Student: The target is a peptidase C1A papain C-terminal domain-containing protein from Bilateria, possibly one domain of a longer chain, and the binder is a nanobody. Residues are numbered sequentially along each chain as shown.

Target sequence: MAITFFSPLFCLSKNGTCRYNPKNSAATVTGFVNVQSSEDALMKAVATVGPISVGIDTKHKSFQFYKEGMYYEPDCSSTVLDHAVLVVGYGEESDGRKYWLVKNSWGRDWGMNGYIKMAKDRNNNCGIASDASYPVV

Starting binder sequence: QVQLVESGGGLVQAGDSLRLSCAASGRTDSIFWLGWFRQAPGKERERVASILLEIGITDYADSVKGRFTISRDNAKRTLYLQMNTLKPEDTAVYYCAALSYDLGWYWGQGTQVTVSS

Predicted structure:
Amino acid sequence: MAITFFSPLFCLSKNGTCRYNPKNSAATVTGFVNVQSSEDALMKAVATVGPISVGIDTKHKSFQFYKEGMYYEPDCSSTVLDHAVLVVGYGEESDGRKYWLVKNSWGRDWGMNGYIKMAKDRNNNCGIASDASYPVV
Amino acid sequence: QVQLVESGGGLVQAGDSLRLSCAASGRTDSIFWLGWFRQAPGKERERVASILLEIGITDYADSVKGRFTISRDNAKRTLYLQMNTLKPEDTAVYYCAALSYDLGWYWGQGTQVTVSS
């Protein structure tokens, strides 16, 4: 069973339940923006905003035991999402395969020092673009 | 738990260089992402440059590639933005931002950069 830290990641509660502490910041979060549900929209958001909160499907053993390399799960759901992670970038391998650089919340011993390269532009694998958002100041 | 203070902004002429600093204090050991954003009047805030501290990856907006360089001095807990060949289009309030493992965003108050032609 994956541990999910949905709400604390991004101060994203629609009802104002935000873990954001204004004493530690000069700016105050006033809401959030839902990114259009496409990988192209997600790419534009990452490029212009920076890290973007997304939901993904992590119920497969391949994700739970991920160590390194490009992650693509043919049985991943694009609609049944169970875990929030942070897309911090994107890129392309020398062979042309595209990826999202994703920060997971399972510590630095998981994956590549807590990161995973998830397949990009392969039919929204694991729903990475299905439920993306970021906070507004 | 984290305080960010920007400095180094000012009024310069097109073609000049400027170096922004962002001093971080408090519980900085939980920060894994640092970035510079800017906001020009009437425009949305945009990411200018960023660094992933754990793996050392830097990234830049297309509009500043080759002109701006992000760097960090771990001993001083200070993030820098070296801005070369400044253009009037670079005029904005520049913000330092940090993202921590407790998943909190932290922002500085901003420093004004004005580039006259």
């Amino acid at each position: 069973m994956a541990i999910t830290f949905f709400s604390p990641l991004f101060c994203l509660s629609k009802n104002g339940t935000c873990r954001y502490n204004p004493k530690n910041s000069a700016a105050t979060v006033t809401g959030f923006v839902n990114v259009q549900s496409s990988e192209d929209a997600l790419m534009k958001a990452v490029a212009t905003v920076g890290p973007i909160s997304v939901g993904i499907d992590t119920k497969h053993k391949s994700f739970q035991f991920y160590k390194e390399g490009m992650y693509y799960e043919p049985d991943c759901s694009s609609t049944v999402l169970d875990h929030a992670v942070l897309v911090v970038g994107y890129g392309e391998e020398s062979d042309g395969r595209k990826y999202w650089l994703v920060k997971n919340s399972w510590g630095r011993d998981w994956g590549m020092n807590g990161y995973i390269k998830m397949a990009k532009d392969r039919n929204n694998n694991c729903g990475i673009a299905s439920d993306a958002s970021y906070p507004v100041v | 738990q984290v305080q960010l203070v920007e400095s180094g902004g000012g009024l310069v002429q097109a073609g000049d260089s400027l170096r922004l600093s962002c001093a971080a204090s408090g519980r900085t050991d939980s920060i894994f992402w640092l970035g510079w954003f800017r906001q020009a009047p009437g425009k949305e805030r945009e990411r200018v440059a960023s660094i992933l501290l754990e793996i050392g990856i830097t990234d830049y907006a297309d509009s500043v590639k080759g002109r701006f360089t992000i760097s960090r001095d771990n001993a001083k807990r200070t993030l820098y933005l070296q801005m070369n060949t400044l253009k009037p289009e670079d005029t904005a309030v520049y913000y330092c931002a940090a993202l921590s493992y407790d998943l909190g965003w932290y922002w500085g108050q901003g420093t004004q950069v004005t580039v006259s032609s």

What is this target, and where does the nanobody sit?

Tutor: It belongs to the papain-like family, best known for proteases with a catalytic cysteine. The modelled site is mostly greasy: strand residues Leu86, Val88, Leu101 and Tyr115, helix residue Val49 and loop residue Pro51, with Lys103 adding positive charge. The starting nanobody meets it with all three CDRs and framework Phe37. Nobody has measured binding here; the structures and the effects of every mutation are computed.

Student: Start with CDR2, where the binder's Glu54 hydrogen-bonds to the target's Tyr115 and rests against it. Does the E54L variant enhance binding of the binder to the target?

Tutor: No, it is predicted to reduce binding, so the starting design remains the current lead. Leu54 has no reliably modelled placement. A likely reason is that leucine's side chain has neither the charge nor the hydrogen-bonding ability of glutamate.

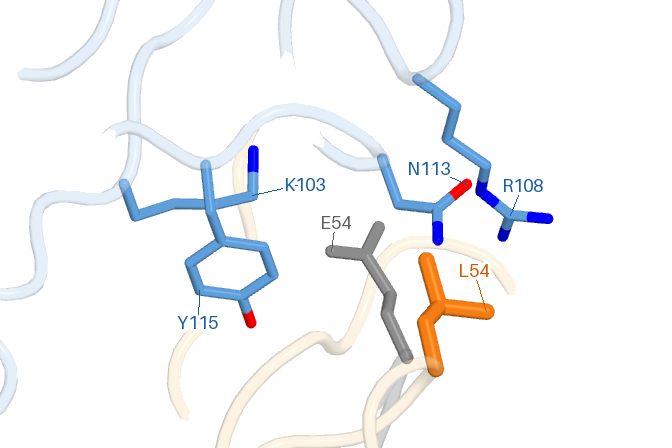
E54L in close-up, with the old side chain gray, the new one orange and target residues, including Tyr115 and Lys103, blue. The close-ups each come from a single predicted structure, whose polar contacts are dashed; the text goes by what most predictions agree on, which may be fewer bonds.

Student: Next, CDR1. Phe32 lies against the target's Leu86 and Lys103. Is F32V harmful or helpful?

Tutor: Harmful, apparently, in the predictions, and the lead stays as it was. The model can't place Val32 with confidence. Valine is smaller and has no aromatic ring, so it probably covers less of this patch.

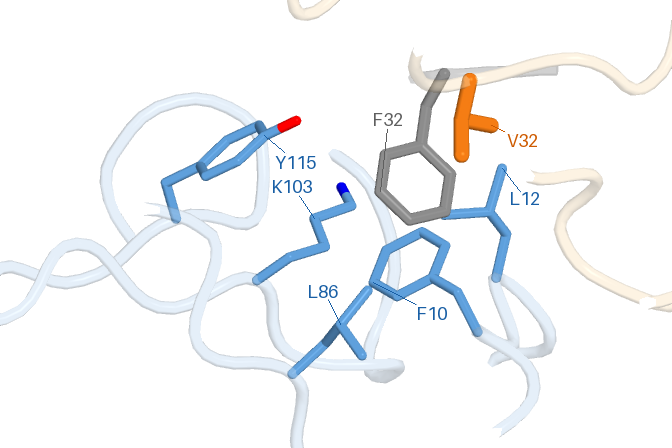
F32V in close-up, with target residues Leu86 and Lys103 among those drawn.

Student: In CDR3, Tyr101 packs against the target's Lys103. I would be grateful to learn whether the Y101T variant is expected to keep, gain or lose binding.

Tutor: Likely to gain binding, by a plain margin, so Y101T is carried forward. Oddly, Thr101 makes no lasting contact with the target, while the binder's modelled pose shifts. The listed contacts don't explain the gain; they only suggest that the tyrosine wasn't essential.

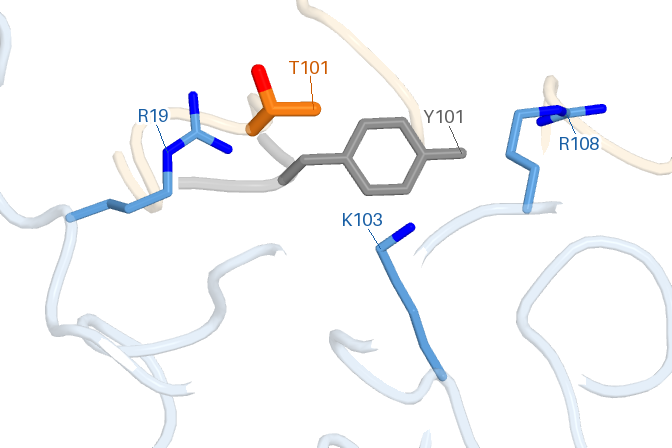
Y101T in close-up, with target residues Arg19, Lys103 and Arg108.

Student: Back to Phe32, still against Leu86 and Lys103 in the new lead. Will F32L let the binder engage the target more strongly?

Tutor: No, much less strongly, according to the predictions. The mutation is dropped. Leu32 has no dependable pose either. Leucine is greasy but not aromatic, so the missing ring is a plausible cause.

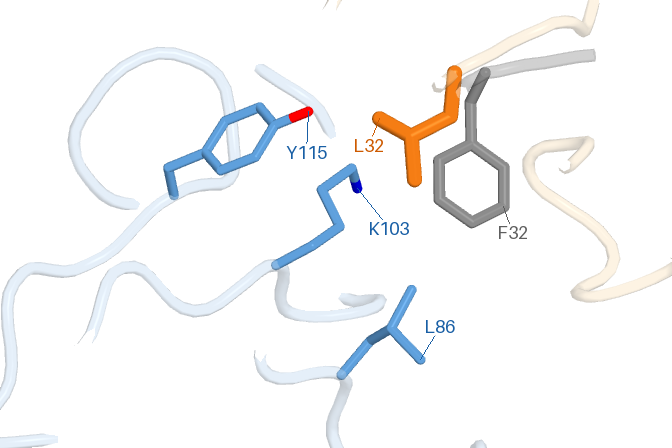
F32L in close-up, with target residues Leu86, Lys103 and Tyr115.

Student: I'm planning to introduce I57W in CDR2 and L103F in CDR3 together. Ile57 only grazes the target's Leu101, and Leu103 only grazes Leu12. What happens to binding?

Tutor: Predicted binding increases by a large margin, and both mutations join the lead. Trp57 now packs against Gly89 and Leu101, Phe103 against Asn24, and the pose shifts again. The larger aromatic side chains probably bury more surface, but this round can't divide the credit between them.

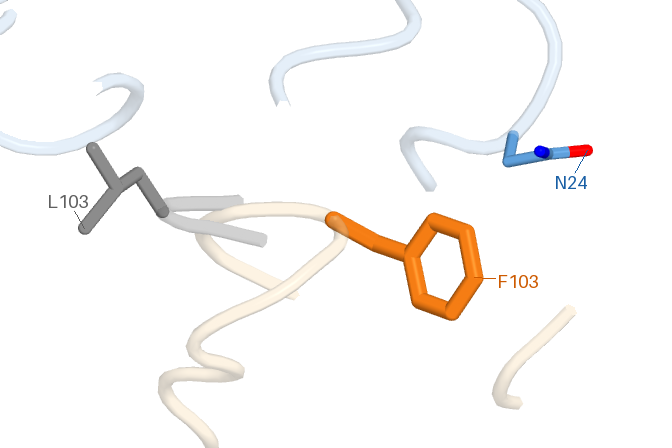
L103F in close-up, with the old binder laid onto the new pose and target residue Asn24 drawn.

Student: Trp33 in CDR1 sits against the target's Pro51. Does the W33Y variant enhance binding?

Tutor: Yes, it is predicted to enhance binding plainly, and it becomes part of the lead. Tyr33 keeps the Pro51 contact. Elsewhere, the binder's Ile55 gains packing on Leu101, while Phe37 loses Val49. Tyrosine is still aromatic but less bulky, which may suit this spot, though the contacts alone don't settle why it does better.

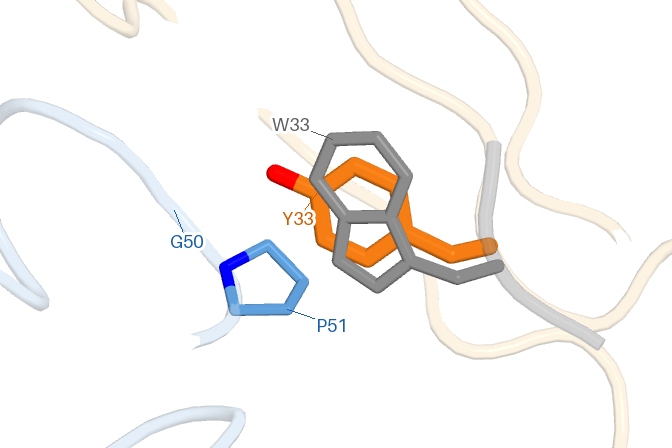
W33Y in close-up, with target residues Gly50 and Pro51.

Student: Gly104 in CDR3 has no steady contact with the target. Is G104W harmful or helpful?

Tutor: Harmful, apparently, on the computed ranking, so glycine stays in the lead. Trp104 finds no steady partner either, and Ile55 loses its packing on Leu101. The tryptophan seems to add bulk without adding a contact.

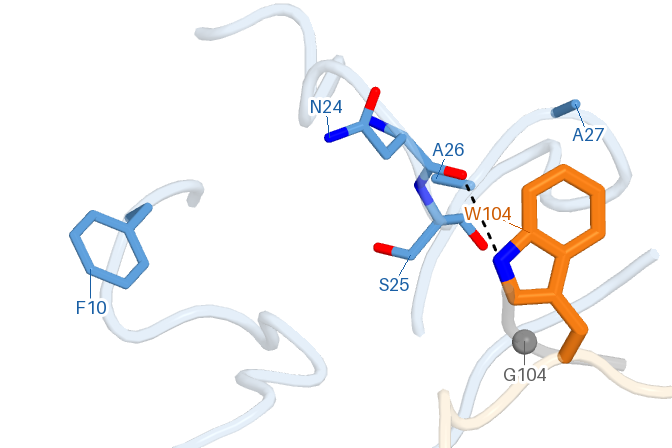
G104W in close-up, with target residues Phe10, Asn24, Ser25, Ala26 and Ala27.

Student: Consider W57I and W105H as a pair. Trp57 packs on the target's Gly89 and Leu101. In CDR3, Trp105 packs on Pro51 and shares a backbone-to-backbone hydrogen bond with Ala27. Is the variant expected to keep, gain or lose binding?

Tutor: Likely to lose binding, and heavily, so neither mutation is kept. Ile57 has no steady contact, His105 just grazes Pro135, and the pose shifts, with Phe37 now against Gly50. Both positions give up a large aromatic surface, which probably hurts, but the two effects can't be separated here.

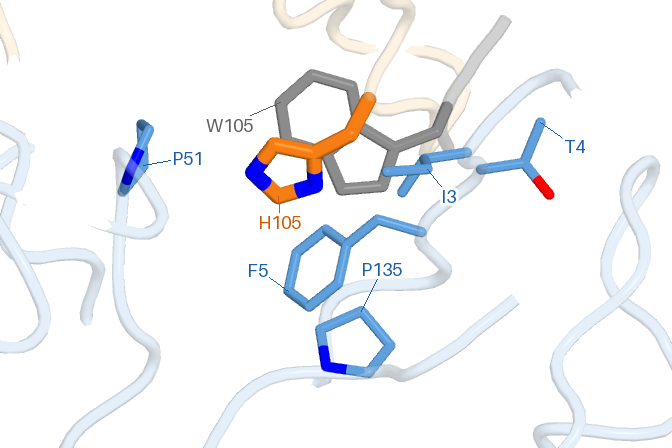
W105H in close-up, with target residues including Pro51 and Pro135.

Student: Now E54W with T101W. In the current lead, Glu54 packs on the target's Tyr115, hydrogen-bonds to it and forms a salt bridge with Lys103. Thr101 makes only slight contact with Lys103. Will the pair let the binder engage the target more strongly?

Tutor: No, far less strongly, as modelled, and the lead is unchanged. Trp54 moves onto Arg108, while Trp101 packs on Lys103, Asn104 and Ser105. The backbone of the binder's Leu53 also gains a hydrogen bond to Tyr115. Despite these new contacts, the salt bridge is gone, since tryptophan has no negative charge to offer Lys103. That loss may matter most, though T101W could share the blame.

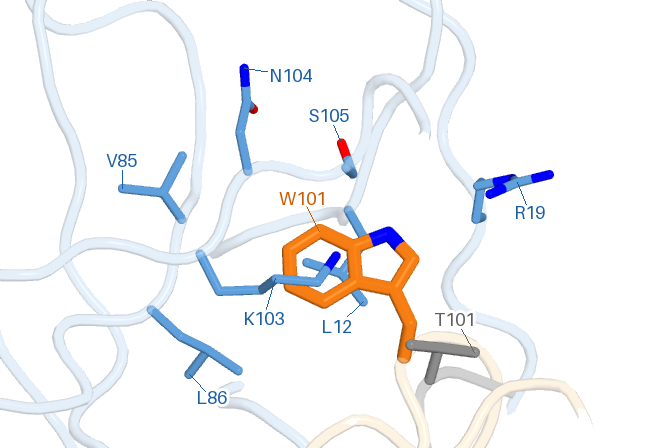
T101W in close-up, with target residues including Lys103, Asn104 and Ser105.

Student: I'm planning to introduce Y33W and S100W together. Tyr33 packs on the target's Pro51, and Ser100, in CDR3, has no steady contact. What happens to binding?

Tutor: Predicted binding decreases sharply, and both are rejected. Trp33 still packs on Pro51, Trp100 touches nothing steadily, and the pose shifts, with Phe37 back on Val49. Extra bulk at one or both positions may be the problem, but the contacts don't show which.

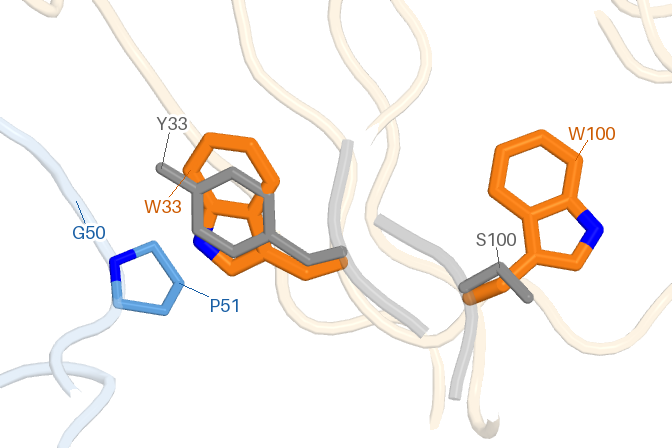
Y33W and S100W in close-up, with target residues Gly50 and Pro51.

Student: Leu99 in CDR3 packs on the target's Leu9 and Pro51. Does the L99I variant enhance binding?

Tutor: No, binding is predicted to be essentially unaltered, so leucine stays in the lead. Ile99 holds Pro51 but trades Leu9 for Leu86 as the pose shifts. Phe103 gains Val85 and Leu86, and the binder's Arg47 gains Gly50; Phe32 loses Leu86, Ile55 loses Leu101 and Tyr106 loses Ala26. Isoleucine is about as large and greasy as leucine, which fits an even result.

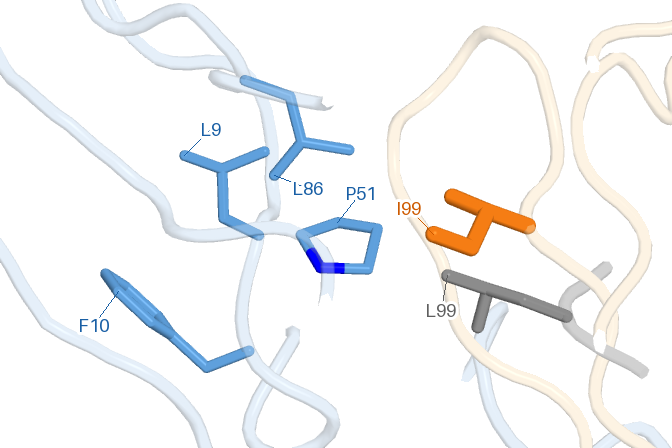
L99I in close-up, with target residues Leu9, Phe10, Pro51 and Leu86.

Student: Tyr106, also in CDR3, rests on the target's Ala26. Is Y106R harmful or helpful?

Tutor: Neither, apparently, by prediction, and the lead keeps its tyrosine. Arg106 has no steady contact, while the binder's Arg47 picks up packing on Thr48. The Ala26 contact probably contributes little.

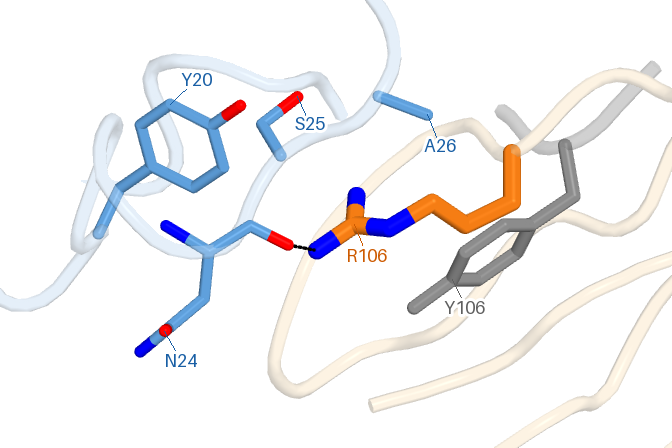
Y106R in close-up, with target residues Tyr20, Asn24, Ser25 and Ala26.

Student: Asp102 in CDR3 has no steady target contact. Is the D102Y variant expected to keep, gain or lose binding?

Tutor: Likely to keep it at about the same level, so the lead doesn't change. Tyr102 makes no steady contact either, though the binder's Arg47 now packs on the target's Ala47 and Thr48. A side chain that touches little before and after would be expected to matter little.

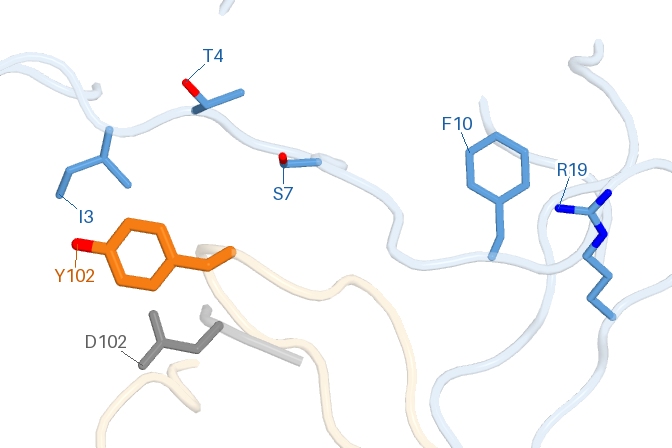
D102Y in close-up, with target residues Ile3, Thr4, Ser7, Phe10 and Arg19.

Student: What about a charge at position 32, where Phe32 packs on Leu86 and Lys103? Will F32R let the binder engage the target more strongly?

Tutor: No, far less strongly, the predictions say, and phenylalanine stays. Arg32 can't be placed with confidence. It lacks the aromatic ring and brings positive charge towards a site that already has Lys103, so repulsion may add to the loss.

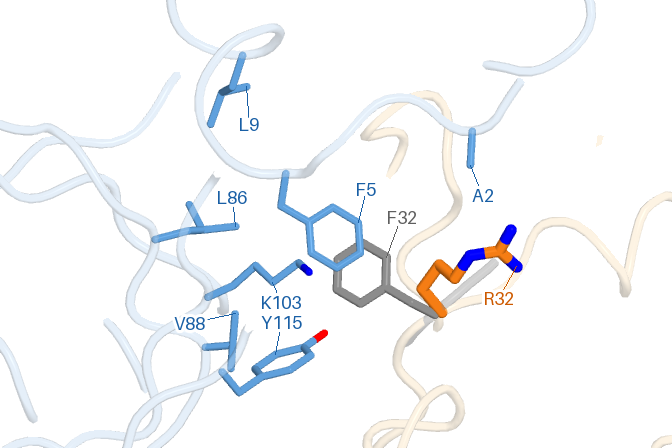
F32R in close-up, with target residues including Leu86 and Lys103.

Student: I'm planning to introduce Y33V and Y106I together, replacing the tyrosines that pack on the target's Pro51 and Ala26. What happens to binding?

Tutor: Predicted binding decreases by a wide margin, and the lead stands. Neither new side chain has a trustworthy pose. Both rings are lost at once, but since Y106R made little difference, the loss at position 33 is the likelier culprit. That remains an inference.

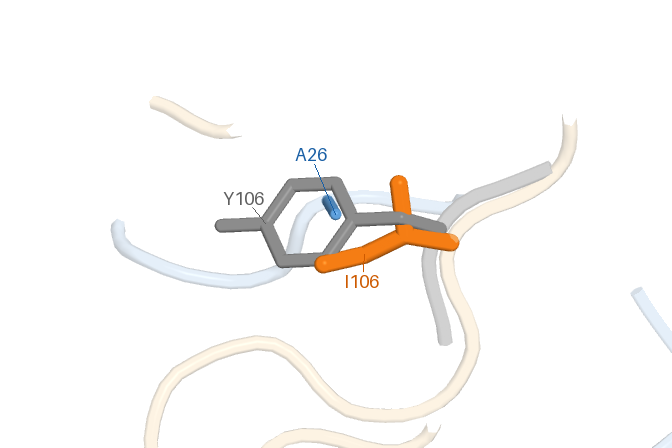
Y106I in close-up, with the variant laid onto the earlier design's pose and target residue Ala26 drawn.

Student: And Trp105 by itself, with its packing on Pro51 and backbone hydrogen bond to Ala27? Does the W105M variant enhance binding?

Tutor: No, it is predicted to reduce binding, and tryptophan is retained. Met105 only skims Ile3, Thr4, Val49 and Pro51. Phe37 gains Gly50. The binder's Arg47 loses its side-chain bond to the backbone of the target's Ala47, and its backbone pairing moves from Thr48 to Ala47. Methionine is greasy but lacks tryptophan's broad aromatic surface, a probable reason for the drop.

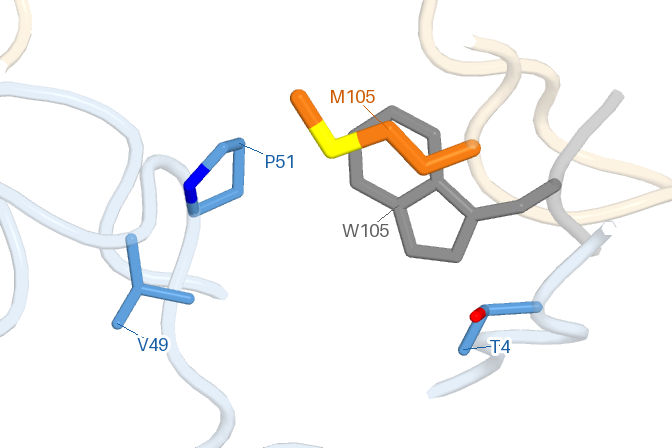
W105M in close-up, with target residues Thr4, Val49 and Pro51.

Student: Which design finishes as the overall best?

Tutor: The one carrying Y101T, I57W, L103F and W33Y, predicted to be far better than the start.

Final binder sequence: QVQLVESGGGLVQAGDSLRLSCAASGRTDSIFYLGWFRQAPGKERERVASILLEIGWTDYADSVKGRFTISRDNAKRTLYLQMNTLKPEDTAVYYCAALSTDFGWYWGQGTQVTVSS

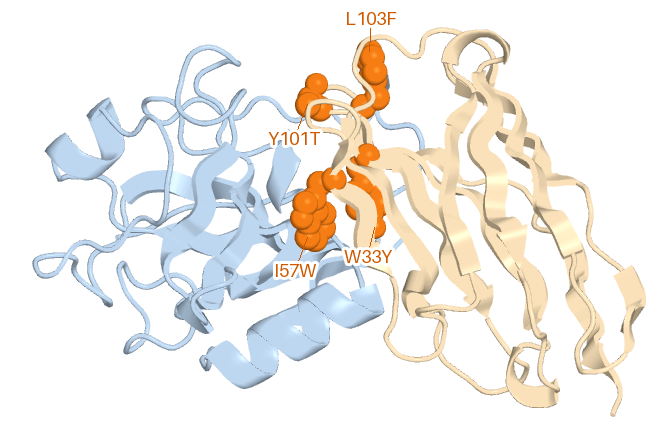
The whole final complex, with the target pale blue, the binder pale orange and the side chains that differ from the start shown as orange spheres.

Student: So what does this target want from a binder?

Tutor: The predictions favor aromatic side chains on its greasy patches. Position 32 wants phenylalanine against Leu86 and Lys103; valine, leucine and arginine all fall short. Position 33 favors tyrosine against Pro51: it beats tryptophan directly, while the evidence against valine comes from a paired round. Position 105 favors tryptophan, also near Pro51. Tryptophan at 57 and phenylalanine at 103 look valuable, but they arrived together, so their separate worth is unknown.

Position 54 favors glutamate, which can answer Lys103's charge and hydrogen-bond to Tyr115. Leucine fails there alone, and tryptophan fails alongside T101W. Position 99 accepts leucine or isoleucine.

Avoid adding bulk where it gains no steady contact, as with tryptophan at 104. Tyrosine at 102 shows that such bulk isn't always costly, just unrewarded. Position 106 tolerates arginine, and threonine at 101 outranks tyrosine for reasons the contacts leave open. More contacts, then, don't guarantee a better predicted binder.